The target is the archaeal DNA-directed RNA polymerase subunit Rpo5.

Target sequence: MPKKSKKKKVEKGKKEKLRSHSEIDITQHYLVPKHEILSEEEKKELLEKYKVKLEDLPKILITDPAISKLNPKPGDIVRIVRMDPVAGESVYYRVVIEE

Starting nanobody, numbered sequentially along the chain: EVQLVESGGGLVQPGGSLRLSCAASGGTIRSSEIGWFRQAPGKEREFVAAIIVALGLPAYADSVKGRFTISADNSKNTAYLQMNSLKPEDTAVYYCAKDKFNRWADWGQGTLVTVSS

In silico complex, binder last:
Amino acid sequence: MPKKSKKKKVEKGKKEKLRSHSEIDITQHYLVPKHEILSEEEKKELLEKYKVKLEDLPKILITDPAISKLNPKPGDIVRIVRMDPVAGESVYYRVVIEE
Amino acid sequence: EVQLVESGGGLVQPGGSLRLSCAASGGTIRSSEIGWFRQAPGKEREFVAAIIVALGLPAYADSVKGRFTISADNSKNTAYLQMNSLKPEDTAVYYCAKDKFNRWADWGQGTLVTVSS
């Protein structure tokens, strides 16, 4: 006779809640990337490496919660490091704007 | 507002190839990140690939690495997903999306890919 059958009945009611919670987790939990502001030296190196101008980069608002605590300035470049447990590290870039 | 229209979906046998297109209008994709996502019946939408268009810098989900290639053509304001070595588990509706301020904000209506013998 299984001694764990009582615990399983209680957990059946959680499935309906997890669907809503899963939408939040997809955007927040495993894809919550590390955000950091590039130094002026790193910024120049990036723009030269890819031969682009700041206006060519995707944008992030200065008020974005991911960077607000980093005291960003307009024109800063944010490096975004996404950690996928299976795929590994991915690095992305965005330029800070006020609008 | 940018509008995105996916195309190129269809029925294909396992091991086959398809190329999806994501045509944008109402704004340029050059200064954007474009992503591809997919949703199989009864499952949640999942990330497939993304590209920072101006940098040509791609990223892929592990399940598609080596089989799928994301690219963009600024002159046509269009992003592409080349899908090779397709498997039945790749069957899904594929959506493209454009970022806005570090969020996936503009979405297409999707194109169906069915991989079946």

Every structure here, and every verdict on whether binding rises, falls or holds, is computed rather than measured.

## Positions 55 and 99

The binder's Leu55, in CDR2, packs against the target's Tyr50, Val52 and Leu57, while Asp99, in CDR3, forms a salt bridge with the target's Arg94. Is p.Leu55Met + p.Asp99Glu predicted to help or harm binding?

It helps, and this design becomes the baseline. Met55 keeps the old contacts and also reaches the target's Leu46 and Tyr93. Glu99 keeps its bridge, though the binder's Glu33 loses one to the target's Arg82 and its Asn102 stops packing on Arg94. Flexible methionine may fill the hydrophobic patch better, but neither swap is tested alone.

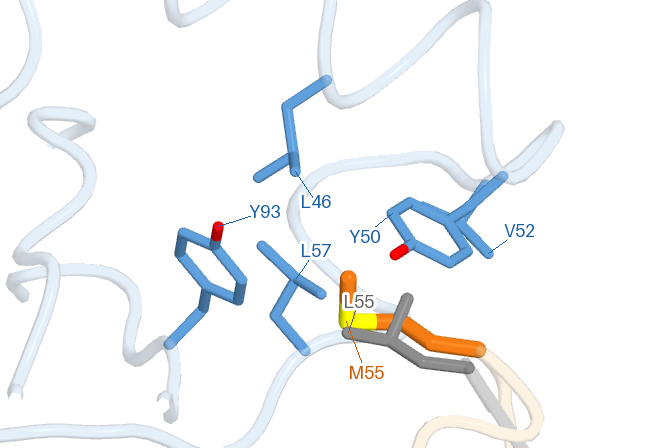
The p.Leu55Met swap beside the target's Leu46, Tyr50, Val52, Leu57 and Tyr93, with the old side chain gray, the new one orange and target residues blue. In every panel, a dashed line is a polar contact in that particular model; the discussion ignores those that don't recur across predictions.

## Position 30

In CDR1, Arg30 forms a salt bridge with the target's Asp56. Does p.Arg30Asp strengthen predicted binding?

No, it stays about the same, so the baseline keeps arginine. Asp30 only grazes Asp56. Since even a charge reversal costs so little, the bridge probably contributes little.

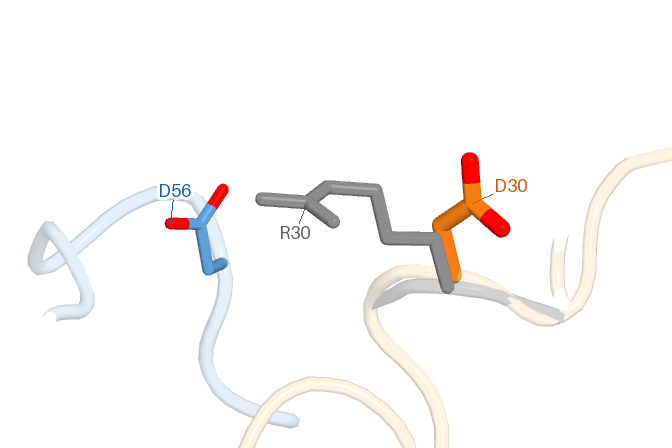
The p.Arg30Asp swap beside the target's Asp56.

## Positions 55 and 101

Met55 sits in the target's hydrophobic patch around Tyr50, and CDR3's Phe101 rests on the target's Lys59, Leu61 and Ile97. Is p.Met55Tyr + p.Phe101Tyr tolerated without loss of predicted affinity?

No, the predicted loss is large, and the baseline stands. The binder has no reliable placement, so there are no new contacts to read. A rigid ring replacing methionine seems more disruptive than a hydroxyl added to phenylalanine, but this design cannot separate them.

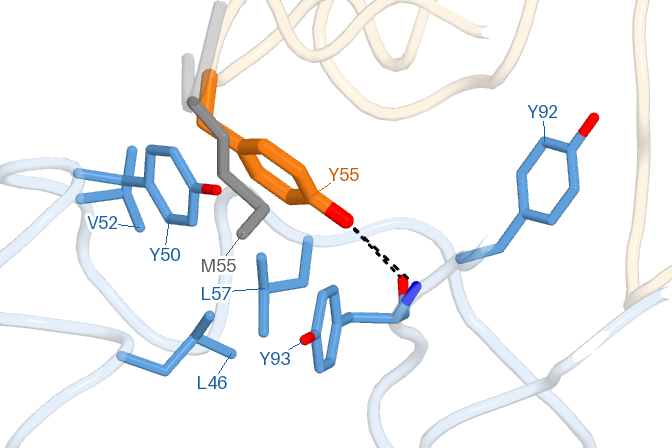
The p.Met55Tyr swap among the target's Leu46, Tyr50, Val52, Leu57 and Tyr93.

## Positions 54 and 55

Ala54 lies against the target's Asp56, next to Met55 in its patch. Should we expect p.Ala54Arg + p.Met55Tyr to help or harm binding?

It harms predicted binding badly and is dropped. Again the complex is too uncertain to interpret. Tyr55 is common to both failures, suggesting that the patch cannot accommodate its ring, although a bulky Arg54 could also crowd the loop.

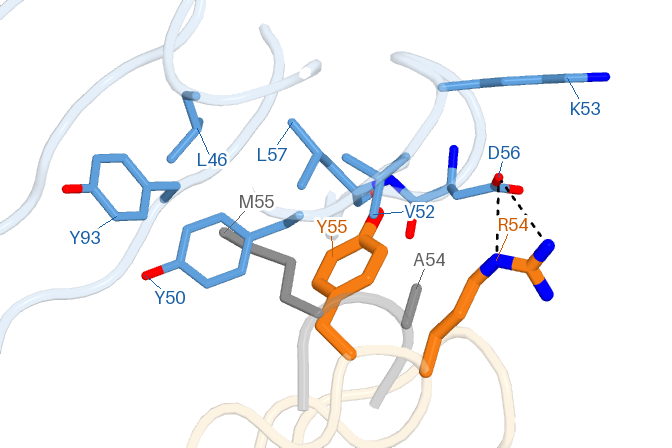
The p.Ala54Arg + p.Met55Tyr swaps near the target's Tyr50, Val52, Asp56 and Leu57.

## Position 102

CDR3's Asn102 hydrogen-bonds to the target's His35 and Arg94, packs against Ile60 and makes a backbone-to-backbone hydrogen bond with Lys59. Is p.Asn102Glu expected to strengthen binding?

No, predicted binding gets weaker, and asparagine stays. Glu102 keeps the bond to His35 and packs against His35, Ile60 and Arg94, but the hydrogen bonds to Arg94 and Lys59 disappear. Its negative charge also lands near the target's Asp64. Repulsion and the lost bonds probably outweigh any attraction to the arginine.

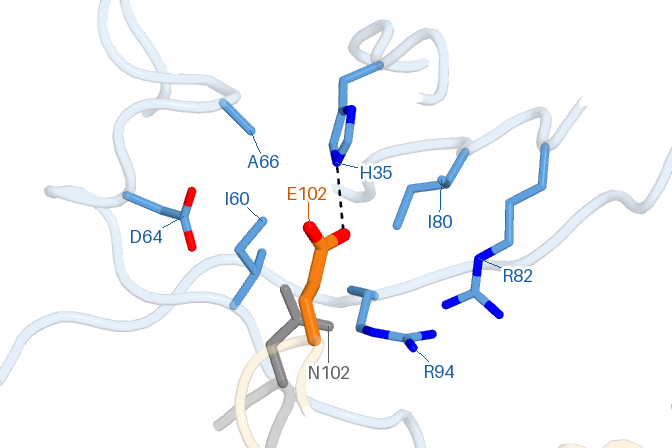
The p.Asn102Glu swap among the target's His35, Ile60, Asp64 and Arg94.

## Positions 31, 32 and 55

In CDR1, Ser31 rests on the target's Asp56 and Ser32 brushes Pro58, while Met55 occupies the hydrophobic patch. Does modelled affinity survive p.Ser31Trp + p.Ser32Ile + p.Met55Ser?

No, it falls sharply, and no swap is kept. No dependable binding arrangement emerges. Serine is probably too small and polar for the patch, and the larger CDR1 residues may crowd the surface, but the blame cannot be divided.

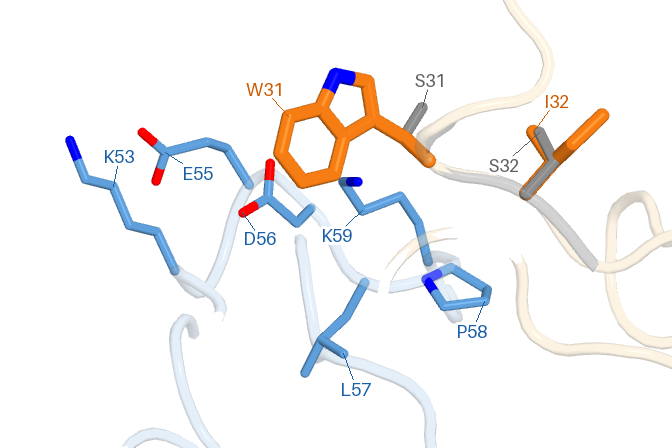
The p.Ser31Trp + p.Ser32Ile swaps laid onto the baseline's pose, near the target's Glu55, Asp56 and Pro58.

## Positions 32 and 57

Ser32 has only its glancing contact with the target's Pro58, and the binder's Leu57, in CDR2, packs against the target's Tyr93. Does p.Ser32Asp + p.Leu57Val help or harm in the prediction?

It does a great deal of harm, so the baseline holds. Asp32 still only brushes Pro58, while Val57 touches the target's Tyr50 instead of Tyr93. The binder shifts, and its Asn102 loses the hydrogen bond to Arg94. Shorter valine may seat CDR2 differently, though the added charge could matter too.

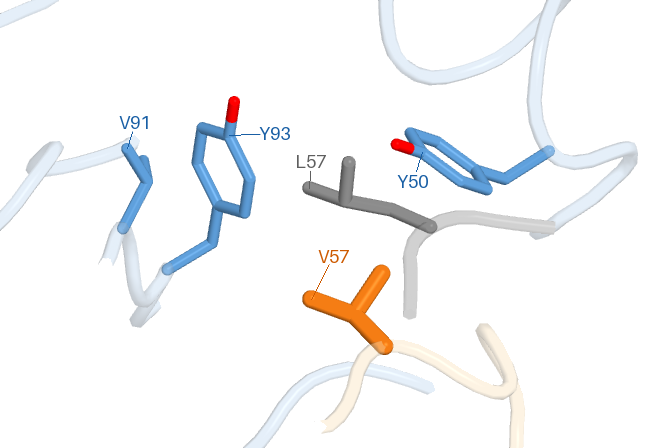
The p.Leu57Val swap beside the target's Tyr50, Val91 and Tyr93.

## Positions 52 and 105

CDR2's Ile52 packs against the target's Pro58, Tyr92 and Tyr93, whereas CDR3's Ala105 has no consistent target contact. Does p.Ile52Asp + p.Ala105His strengthen computed binding?

No, it weakens it, and both swaps are discarded. Asp52 keeps Pro58 but loses the tyrosines, and His105 finds no steady partner. The binder's Ser31 gains a hydrogen bond to the backbone of the target's Glu55, apparently too little to compensate. The likelier culprit is aspartate, a charged group set against a surface of rings.

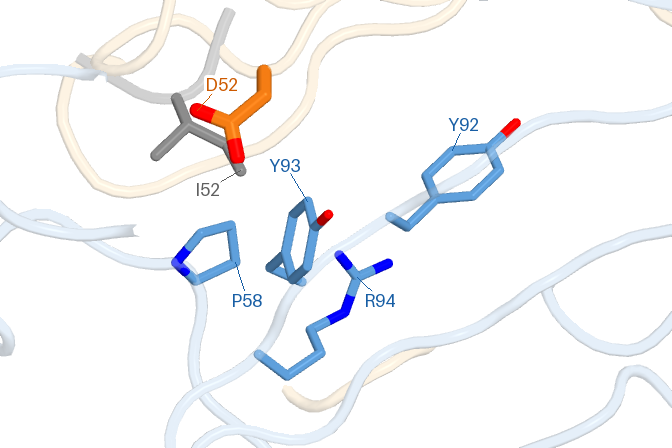
The p.Ile52Asp swap beside the target's Pro58, Tyr92 and Tyr93.

## Position 33

CDR1's Glu33 packs against the target's Tyr92 and forms a salt bridge with Arg94. Is p.Glu33Gln tolerated without loss of predicted affinity?

Yes, and predicted affinity even improves, making this the new baseline. Gln33 stays on Tyr92 and hydrogen-bonds to Arg94, and the binder's Asn102 packs against that arginine again. With Glu99 already supplying a countercharge, a neutral amide may keep the polar contact while costing less to pull out of water.

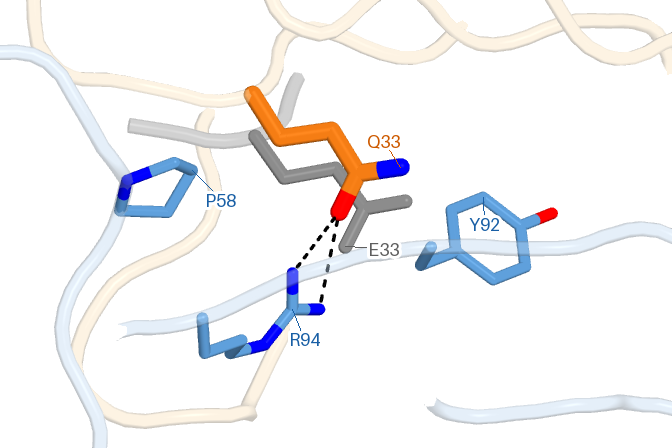
The p.Glu33Gln swap beside the target's Pro58, Tyr92 and Arg94.

## Position 101

In this baseline, Phe101 lies on Lys59 and Leu61, along a target strand. Is p.Phe101Leu predicted to help or harm?

Neither, really, and phenylalanine stays. Leu101 touches the same residues. Leu61 and the hydrocarbon stretch of Lys59 seem to need a nonpolar partner, but not necessarily an aromatic one.

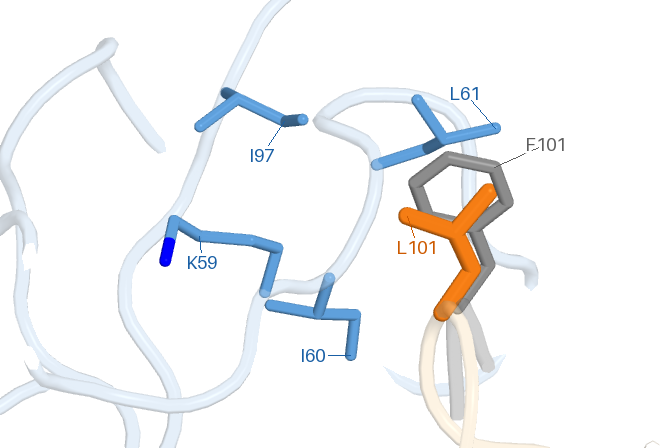
The p.Phe101Leu swap beside the target's Lys59, Leu61 and Ile97.

## Position 33 again

Gln33 rests against the target's Tyr92 and hydrogen-bonds to Arg94. Would p.Gln33Leu strengthen modelled binding?

No, it becomes much weaker, so glutamine remains. Leu33 gives up both partners and packs against the target's Pro58. Glutamate and glutamine can each accept a hydrogen bond from Arg94 and leucine cannot, which suggests that this position needs a polar tip.

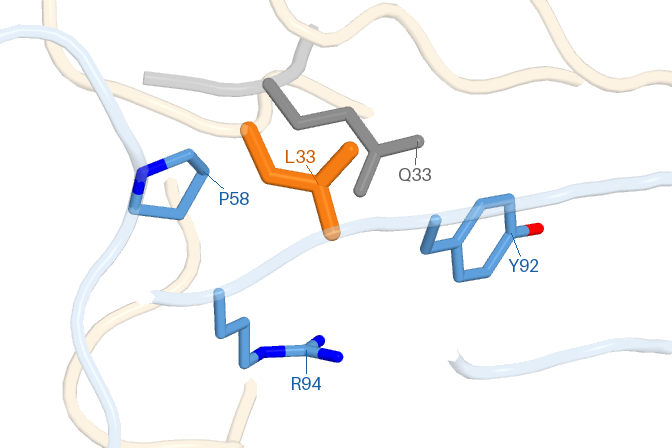
The p.Gln33Leu swap beside the target's Pro58, Tyr92 and Arg94.

## Positions 31, 54 and 101

Ser31 and Ala54 both touch the target's Asp56, and Phe101 covers the target's Lys59 and Leu61. Can the binder take p.Ser31Thr + p.Ala54Ser + p.Phe101Tyr without losing predicted affinity?

Yes, the prediction improves, and all three swaps enter the baseline. Thr31 stays against Asp56, Ser54 adds a hydrogen bond to that residue's backbone, and Tyr101 extends to the target's Ile97. The new bond is a plausible contributor, though no swap is isolated. Tyr101 can evidently fit, which adds to the suspicion that Tyr55 caused the earlier trouble.

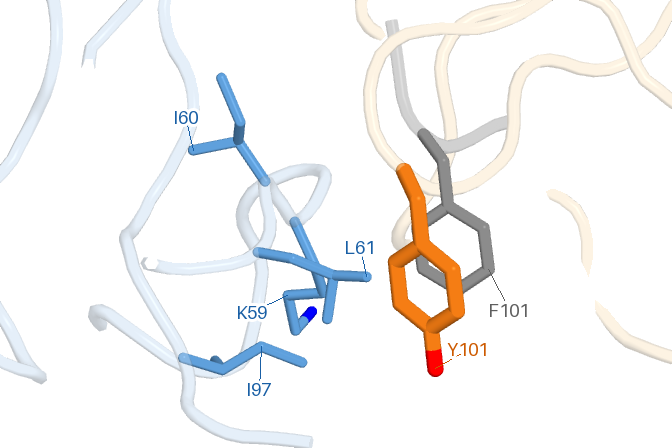
The p.Phe101Tyr swap beside the target's Lys59, Leu61 and Ile97.

## Positions 99 and 101

Glu99 packs against the target's Arg94 and forms a salt bridge with it, while Tyr101 spans the target's Lys59, Leu61 and Ile97. Is p.Glu99Ile + p.Tyr101Leu expected to help or harm binding?

It harms predicted binding severely, and the baseline is unchanged. The binder's position cannot be assigned with confidence. Leu101 was harmless in an earlier background, so suspicion falls on Ile99, which would leave Arg94 without its acidic partner.

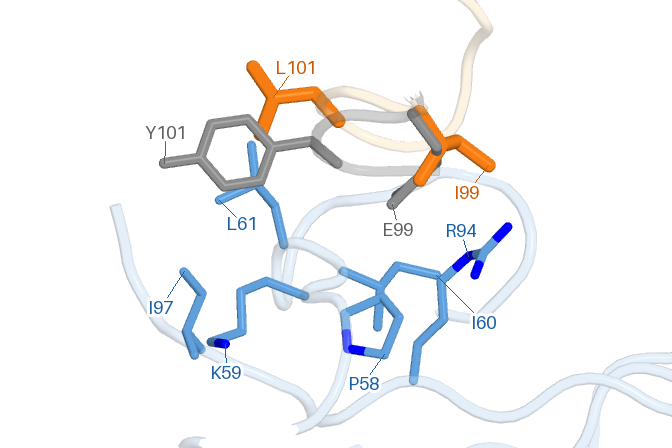
The p.Glu99Ile + p.Tyr101Leu swaps laid onto the baseline's pose, near the target's Lys59, Leu61, Arg94 and Ile97.

## Position 101 again

Tyr101 lies across the target's Lys59, Leu61 and Ile97. Does p.Tyr101Glu strengthen predicted binding?

No, it weakens it greatly, and the swap is dropped. Glu101 makes only faint contact with the target's Lys59, Leu61 and Asp64. The binder moves, and its Arg103 loses a salt bridge to Asp64. Despite the nearby lysine, this site appears to reward nonpolar packing, which phenylalanine, leucine and tyrosine all provide.

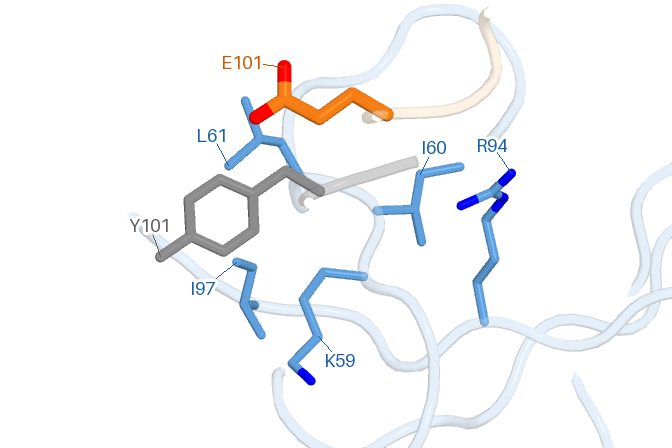
The p.Tyr101Glu swap beside the target's Lys59, Leu61 and Ile97.

## Positions 54 and 99

Ser54 hydrogen-bonds to the backbone of the target's Asp56, and Glu99 pairs with the target's Arg94. Is p.Ser54Ala + p.Glu99Leu tolerated without a computed loss of affinity?

No, the computed loss is large, and neither swap is kept. Ala54 and Leu99 still touch their partners, but the hydrogen bond and salt bridge are gone. The binder shifts, and its Asn102 loses its hold on the target's His35, Ile60 and Arg94. Earlier baselines managed with Ala54, so losing the acid at 99 is probably the main cause.

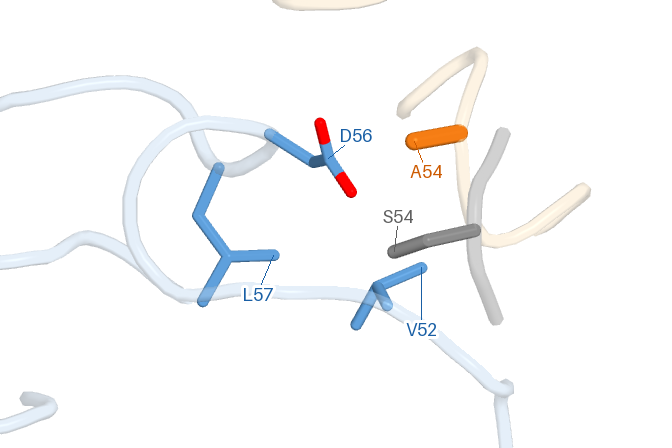
The p.Ser54Ala swap beside the target's Val52, Asp56 and Leu57.

## Positions 30, 31 and 57

Arg30 forms a salt bridge with the target's Asp56, Thr31 packs against the same residue, and the binder's Leu57 meets the target's Tyr93. Does p.Arg30Leu + p.Thr31Ile + p.Leu57Pro help or harm modelled binding?

It does major harm, so the baseline stays. No trustworthy pose is found. Arg30 looked dispensable earlier, but proline could distort CDR2, and isoleucine puts a greasy group beside an acid. Their separate effects are unknown.

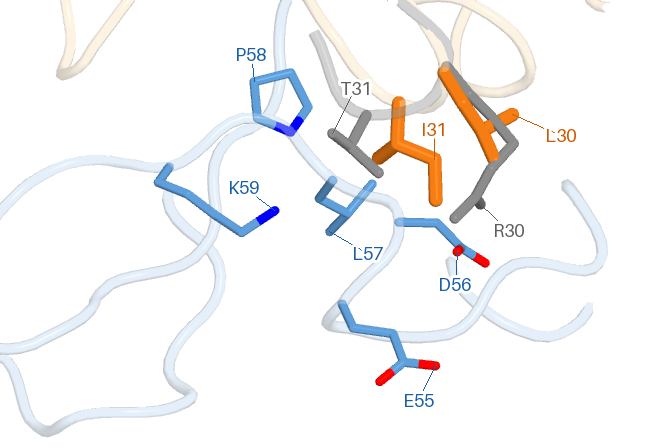
The p.Arg30Leu + p.Thr31Ile swaps laid onto the baseline's pose, near the target's Glu55, Asp56 and Pro58.

## Positions 101 and 104

Tyr101 contacts the target's Lys59, Leu61 and Ile97, while Trp104, also in CDR3, makes no lasting target contact. Is p.Tyr101Phe + p.Trp104Tyr predicted to strengthen binding?

Yes, it is, and this design becomes the baseline. Phe101 keeps Lys59 and Leu61 but lets go of Ile97, and Tyr104 just brushes the target's Ser22. The binder shifts, and its Asn102 stops packing against Arg94 while keeping the hydrogen bond. These contacts do not explain the gain.

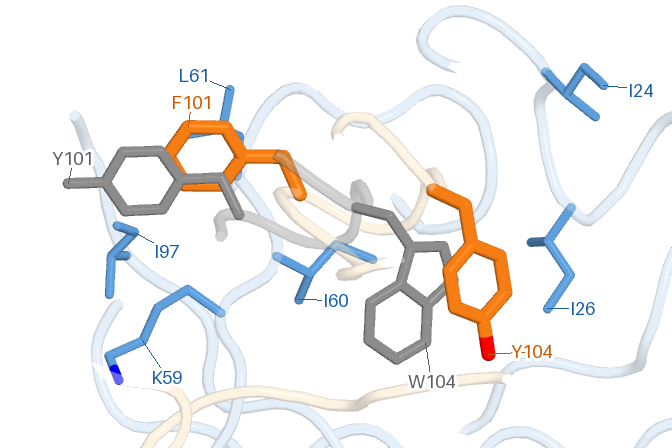
The p.Tyr101Phe + p.Trp104Tyr swaps near the target's Ile24, Lys59, Leu61 and Ile97.

## What Rpo5 wants from a binder

That last design is the best overall, with a confidently modelled interface and far better predicted binding than the start. It carries p.Ser31Thr + p.Glu33Gln + p.Ala54Ser + p.Leu55Met + p.Asp99Glu + p.Trp104Tyr.

Final sequence: EVQLVESGGGLVQPGGSLRLSCAASGGTIRTSQIGWFRQAPGKEREFVAAIIVSMGLPAYADSVKGRFTISADNSKNTAYLQMNSLKPEDTAVYYCAKEKFNRYADWGQGTLVTVSS

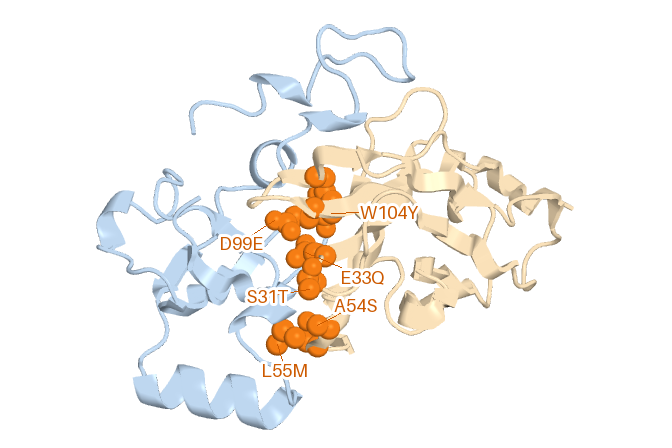
The whole final complex, with the target pale blue, the binder pale orange and side chains that differ from the start as orange spheres.

Around the target's Arg94, the predictions favor a polar network: an acid at binder position 99, glutamine at 33, and asparagine at 102, which also bonds to the target's His35. Designs with a hydrophobic residue at 33 or 99 fare much worse, and glutamate at 102 brings an unwelcome charge near the target's Asp64, the partner of the binder's Arg103.

On the target's nonpolar surfaces, they favor methionine at 55 for the patch around Leu46 and Tyr50, isoleucine at 52 and leucine at 57 against Tyr93, and phenylalanine, tyrosine or leucine at 101 against Lys59 and Leu61. They disfavor glutamate at 101. Tyrosine or serine at 55, aspartate at 52, and valine or proline at 57 also look worth avoiding, though each appears only alongside other swaps.

Beside the target's Asp56, the best predictions have small polar residues at binder positions 31 and 54, while the charge at 30 seems to matter little.